The target is an SMI1/KNR4 family protein from Fusobacterium.

Target sequence: MVEGKKIIEIKKEIQSILKKKNELFILNNITVDIVTDTLLNYFIVFEKENYFAEIIVGKDEYAPYKFVYFDMIGGNDKIPEILYIWFDNEETTIQDIIENINKALDYFITY

Starting nanobody, numbered sequentially along its chain: DVQLVESGGGLVQPGGSLRLSCAASESIFGLGLMAWYRQGPGEQRELVAVIMKKDKTFYADSVKGRFTISRDNAKNMVYLLMSNLRPEDTAVYYCNRNEDGPWGQGTQVTVSS

Every structure and binding outcome here comes from prediction, with nothing measured.

## Trial 1: Positions 31, 53 and 54

Changing binder leucine 31 to valine, lysine 53 to threonine and lysine 54 to leucine leaves the ranking about level with the starting design, which stays. In CDR1, Val31 trades the target's Asp60 for Ile56 and Tyr65. In CDR2, Thr53 still hydrogen-bonds to target Glu54, while Leu54 keeps target Val35 and Phe43 but gives up Val45 and the salt bridge to Asp33. Gains and losses may cancel.

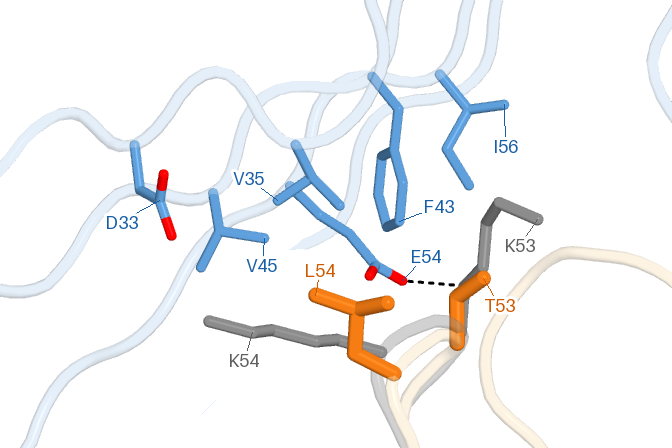
Lysine 54 to leucine and lysine 53 to threonine near target Asp33, Phe43 and Glu54, with old side chains gray, new ones orange and target residues blue. Only one of the repeated predictions is pictured each time, with dashes for its possible hydrogen bonds; the description keeps to bonds found in a majority of the models.

## Trial 2: Position 59

Tyrosine 59 to valine, in CDR2, ranks higher and becomes the best design so far. Either side chain only grazes target Pro80, so the benefit is probably indirect. Binder Met52 picks up target Ala53 and binder Ala60 reaches Pro80, although binder Lys54 loses its salt bridge.

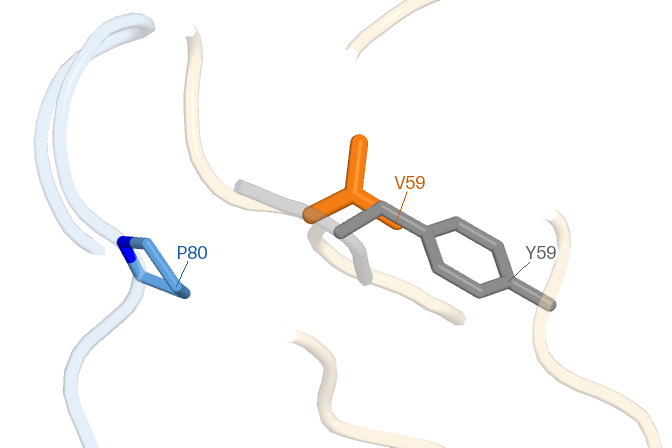
Tyrosine 59 to valine beside target Pro80.

## Trial 3: Position 33

With leucine 33 to glycine, the design ranks far lower, and no reliable complex is predicted. This CDR1 leucine lies against the target's Asp71, Ile82 and Ile85. Glycine likely leaves that largely hydrophobic patch uncovered and loosens the loop.

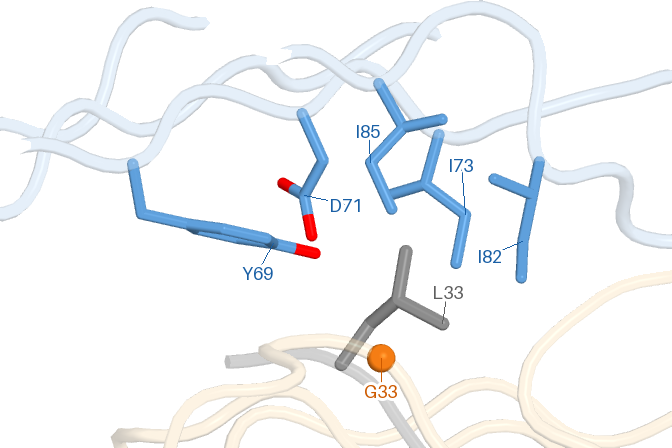
Leucine 33 to glycine, with target Asp71, Ile82 and Ile85.

## Trial 4: Positions 27, 29 and 52

Serine 27 to leucine, phenylalanine 29 to histidine and methionine 52 to histidine together underperform badly in silico. The model cannot place the binder with confidence. The two CDR1 residues had been marginal contacts, whereas Met52 covered target Phe52, Ala53, Glu54 and Ile73. A rigid, polar ring may suit that surface poorly, though the three changes cannot be separated.

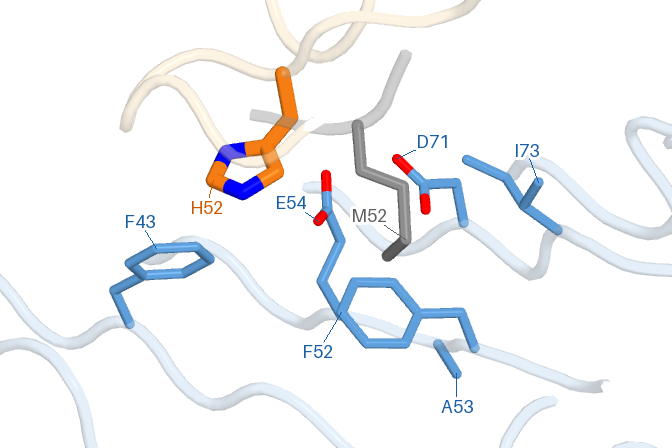
Methionine 52 to histidine among target Phe52, Ala53, Glu54 and Ile73.

## Trial 5: Positions 53 and 59

The pairing of lysine 53 to methionine with valine 59 to tyrosine ranks lower. Met53 reproduces the lysine's contacts with target Phe43 and Ile56 and its backbone hydrogen bond to Glu54. Binder Lys54 regains its salt bridge, but binder Gly30 loses a backbone bond to target Tyr65. Undoing trial 2 may be enough to explain the drop.

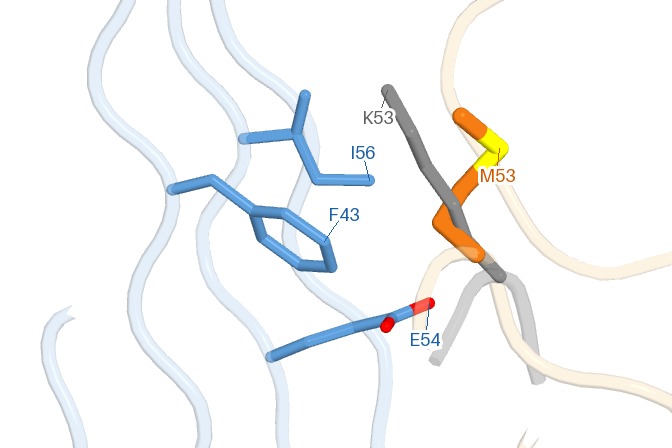
Lysine 53 to methionine, with target Phe43, Glu54 and Ile56.

## Trial 6: Positions 54 and 58

Lysine 54 to leucine plus phenylalanine 58 to isoleucine outperforms the best design so far in silico, and both changes carry forward. Leu54 keeps the backbone bond to target Glu54 and sits against Phe43, Val45 and Ile56, a greasy strand surface that plausibly prefers leucine to a charged residue. Ile58 touches the same target residues as the ring did: Phe52, Ile73, Gly74 and Pro80. Neither change can be credited alone.

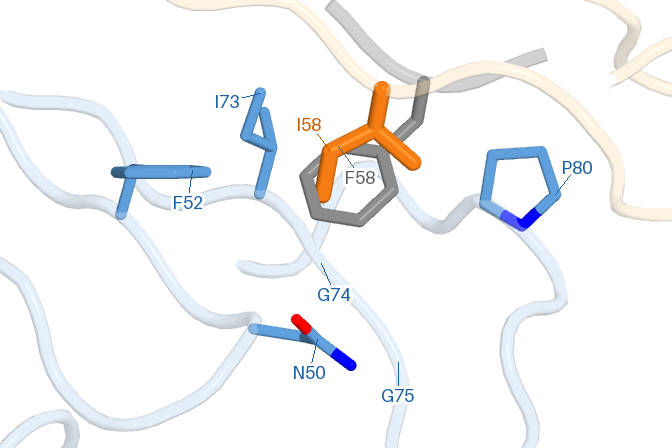
Phenylalanine 58 to isoleucine, with target Phe52, Ile73, Gly74 and Pro80.

## Trial 7: Positions 35, 54 and 98

A much lower ranking follows alanine 35 to leucine, leucine 54 to glutamate and asparagine 98 to glycine. The new glutamate loses the backbone bond to the target's Glu54 and puts a negative charge among Val35, Phe43 and Val45, which is probably costly. Binder Leu35 presses more closely on target Ile82, and binder Leu33 loses its backbone bond to Tyr69. Position 98, in CDR3, remains peripheral.

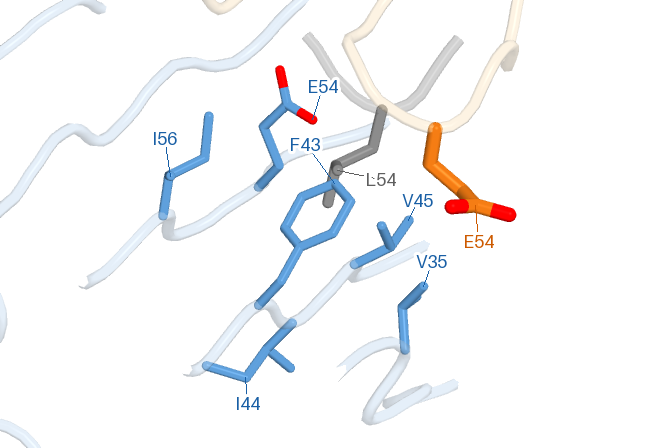
Leucine 54 to glutamate near target Val35, Phe43, Val45 and Glu54.

## Trial 8: Positions 35 and 58

Alanine 35 to lysine with isoleucine 58 to serine ranks far lower, and the binder's placement becomes uncertain. Serine is probably too small and polar to cover target Phe52, Ile73 and Pro80 as isoleucine or phenylalanine did. The lysine could also bring unwelcome bulk and charge close to target Ile82.

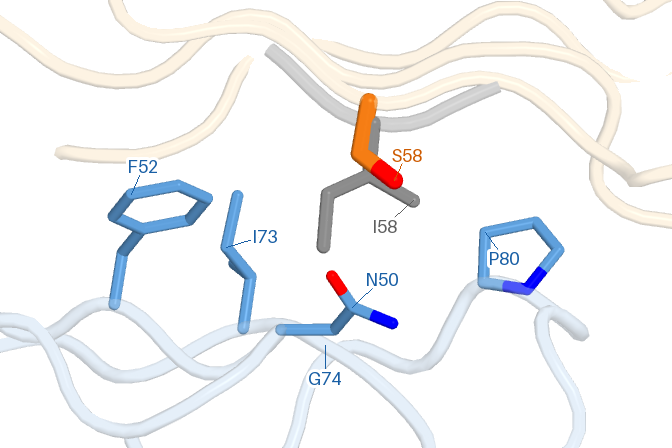
Isoleucine 58 to serine near target Phe52, Ile73 and Pro80, with the variant laid onto the earlier design's pose.

## Trial 9: Positions 33, 53 and 57

Combining leucine 33 to proline, lysine 53 to threonine and threonine 57 to alanine gives a design that ranks higher, so all three are kept. Pro33 retains target Asp71 and Ile82 and swaps Ile85 for Ile73. It loses the backbone bond to Tyr69, but its ring may stiffen CDR1 while still supplying a nonpolar surface. Thr53 adds a side-chain hydrogen bond to target Glu54 alongside the backbone one, and Ala57 only brushes the target. Their separate contributions are unknown.

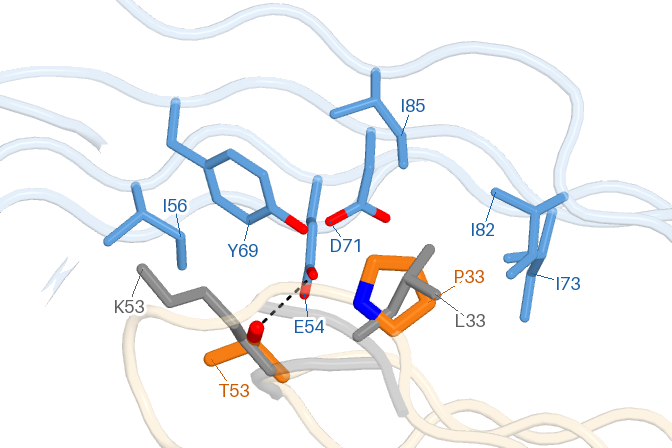
Leucine 33 to proline and lysine 53 to threonine, with target Glu54, Asp71, Ile73 and Ile82.

## Trial 10: Positions 32 and 57

Glycine 32 to arginine and alanine 57 to glycine underperform heavily in silico, yielding no trustworthy binding arrangement. Both original residues make only faint contact, Gly32 with target Tyr69 and Asp71, Ala57 with Phe52 and Ile73. Arginine may be too large for its spot, or the new glycine may make CDR2 too flexible.

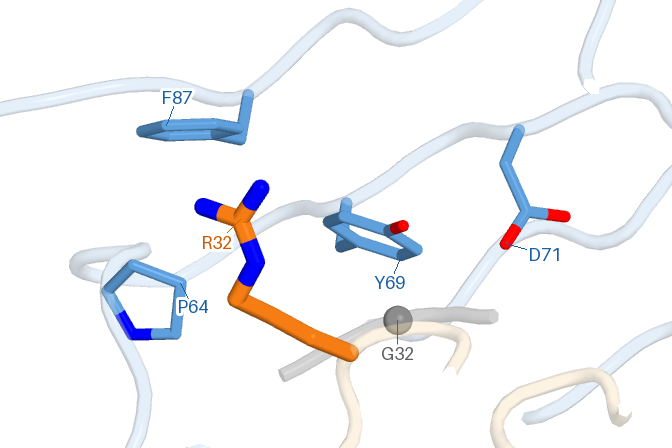
Glycine 32 to arginine near target Tyr69 and Asp71.

## Trial 11: Position 52

On its own, methionine 52 to serine ranks lower. Serine forms a hydrogen bond to target Glu54 but abandons the methionine's packing against Phe52, Ala53, Glu54 and Ile73. Broad nonpolar coverage appears to be worth more here than a polar bond, which also fits the histidine result in trial 4.

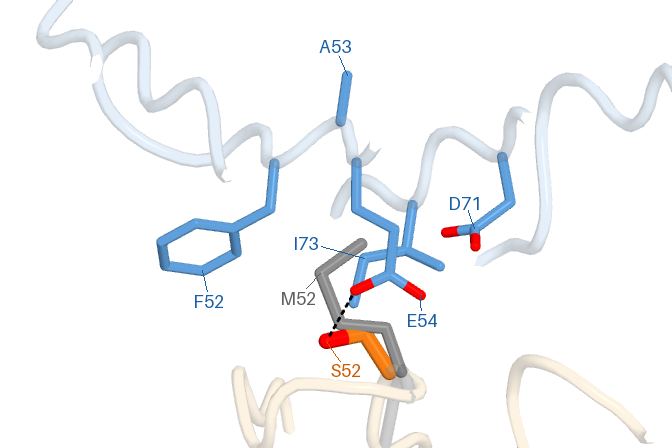
Methionine 52 to serine, with target Phe52, Ala53, Glu54 and Ile73.

## Trial 12: Positions 27 and 30

The design carrying serine 27 to alanine and glycine 30 to serine underperforms in silico. Ala27 gains target Tyr62, but Ser30 loses the glycine's light contact with the target loop around Pro64. Binder Phe29 also leaves target Phe43, and binder Pro33 leaves Ile73. CDR1 seems to settle differently, although those two losses need not be the cause.

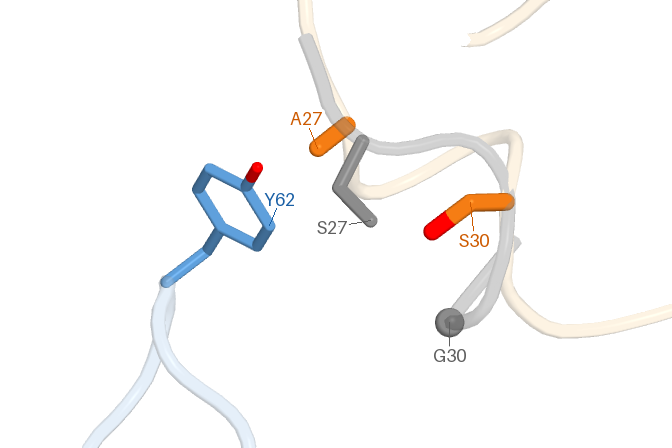
Glycine 30 to serine and serine 27 to alanine, with target Tyr62 and the old binder laid onto the new pose.

## Trial 13: Position 31

Leucine 31 to valine ranks about the same, and the best design so far keeps its leucine. Where leucine just skims target Pro64, valine nestles against Ile56, Tyr65 and Tyr69. Binder Phe29 and Pro33 again lose target Phe43 and Ile73, respectively, so the loop appears to exchange contacts for no net gain.

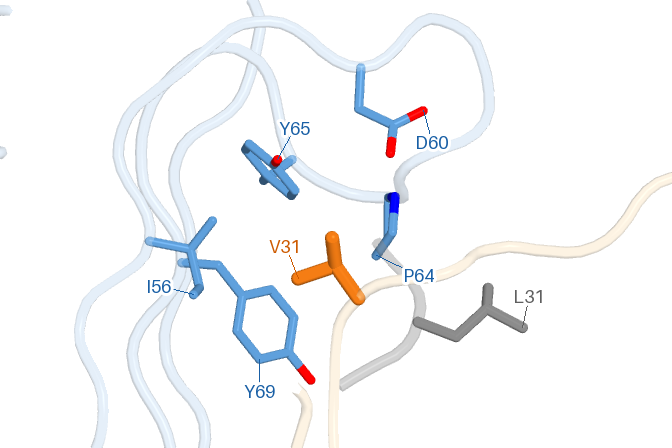
Leucine 31 to valine, with target Ile56, Pro64, Tyr65 and Tyr69.

## Trial 14: Positions 32, 33 and 56

Glycine 32 to valine, proline 33 to isoleucine and lysine 56 to methionine rank much lower as a set. Val32 now rests on target Pro64 and Tyr69, and Ile33 adds Ile85 to the proline's contacts. Met56 keeps target Phe52 but loses Val45. These contacts do not explain so large a fall. Strain from replacing Gly32 is one possibility, consistent with trial 10.

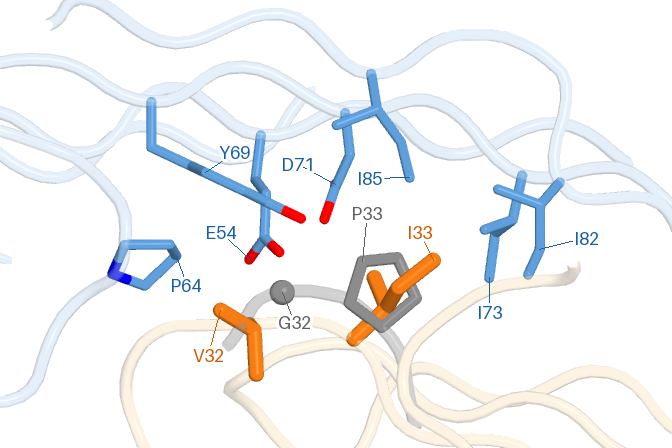
Proline 33 to isoleucine and glycine 32 to valine, with target Pro64, Tyr69, Ile73 and Ile85.

## Trial 15: Positions 31, 55 and 59

Together, leucine 31 to valine, aspartate 55 to glycine and valine 59 to tyrosine underperform in silico. Val31 meets target Tyr65 and Tyr69, position 55 has no consistent contact either way, and Tyr59 only grazes target Pro80. Since Val31 alone is neutral, suspicion falls on the other two, particularly the tyrosine, given trials 2 and 5.

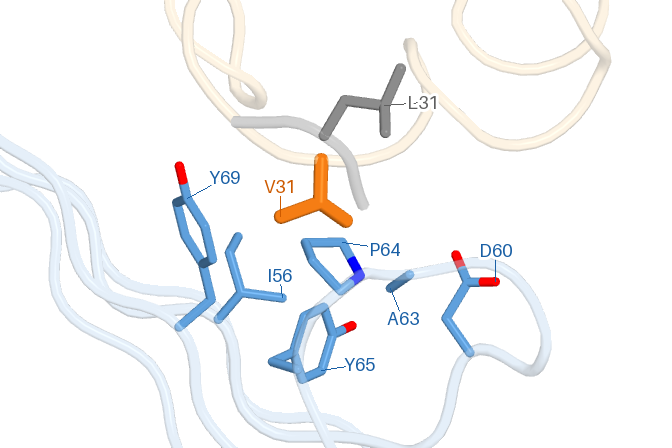
Leucine 31 to valine near target Pro64, Tyr65 and Tyr69.

## Trial 16: Positions 29 and 54

With phenylalanine 29 to alanine and leucine 54 to proline, the design ranks far lower and has no dependable predicted placement. Both original side chains cover target Phe43 and Ile56, and Leu54 also reaches Val35 and Val45. The changes probably strip this shared patch, and proline, lacking an amide hydrogen, may break the backbone bond to target Glu54.

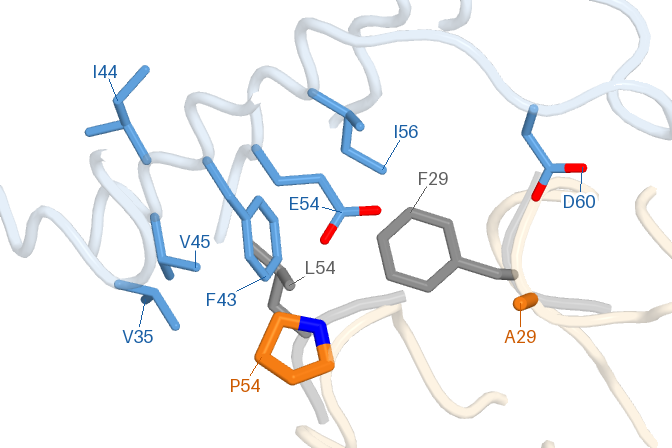
Leucine 54 to proline and phenylalanine 29 to alanine, with target Phe43, Val45, Glu54 and Ile56.

## The resulting design

The best design overall comes from trial 9: DVQLVESGGGLVQPGGSLRLSCAASESIFGLGPMAWYRQGPGEQRELVAVIMTLDKAIVADSVKGRFTISRDNAKNMVYLLMSNLRPEDTAVYYCNRNEDGPWGQGTQVTVSS

It carries Pro33, Thr53, Leu54, Ala57, Ile58 and Val59, ranks far higher than the start and has a confidently predicted interface.

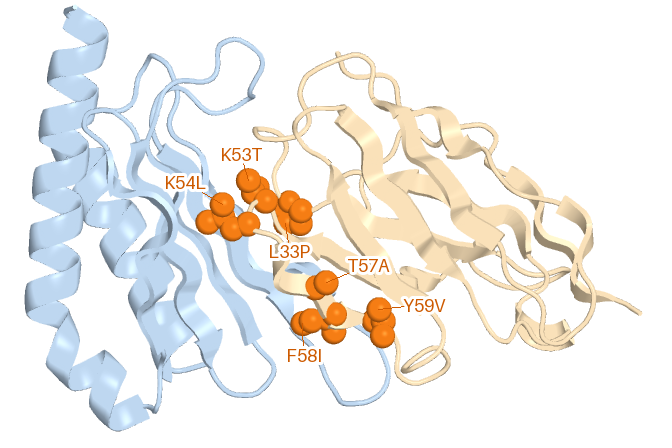
The whole final complex, with the target pale blue, the binder pale orange and side chains that differ from the start as orange spheres.

## What the predictions favor

The predictions favor nonpolar coverage of the target's strands, mostly by CDR2. Binder Leu54 and Phe29 cover the patch around target Phe43 and Ile56. Binder Met52 and Ile58 cover target Phe52 and Ile73, while Pro33 and framework Val50 cover Ile73 and Ile82. Polar anchoring comes from binder Thr53 and the Leu54 backbone bonding to target Glu54, and from a backbone bond between framework Asp61 and target Lys78. Valine is preferred over tyrosine at binder position 59, despite scant contact.

The clearest things to avoid in the binder are glycine at 33 and serine at 52, each tested alone. Combined changes also argue, less firmly, against histidine at 52, glutamate or proline at 54, serine at 58, losing Phe29, and enlarging Gly32 or Ala35.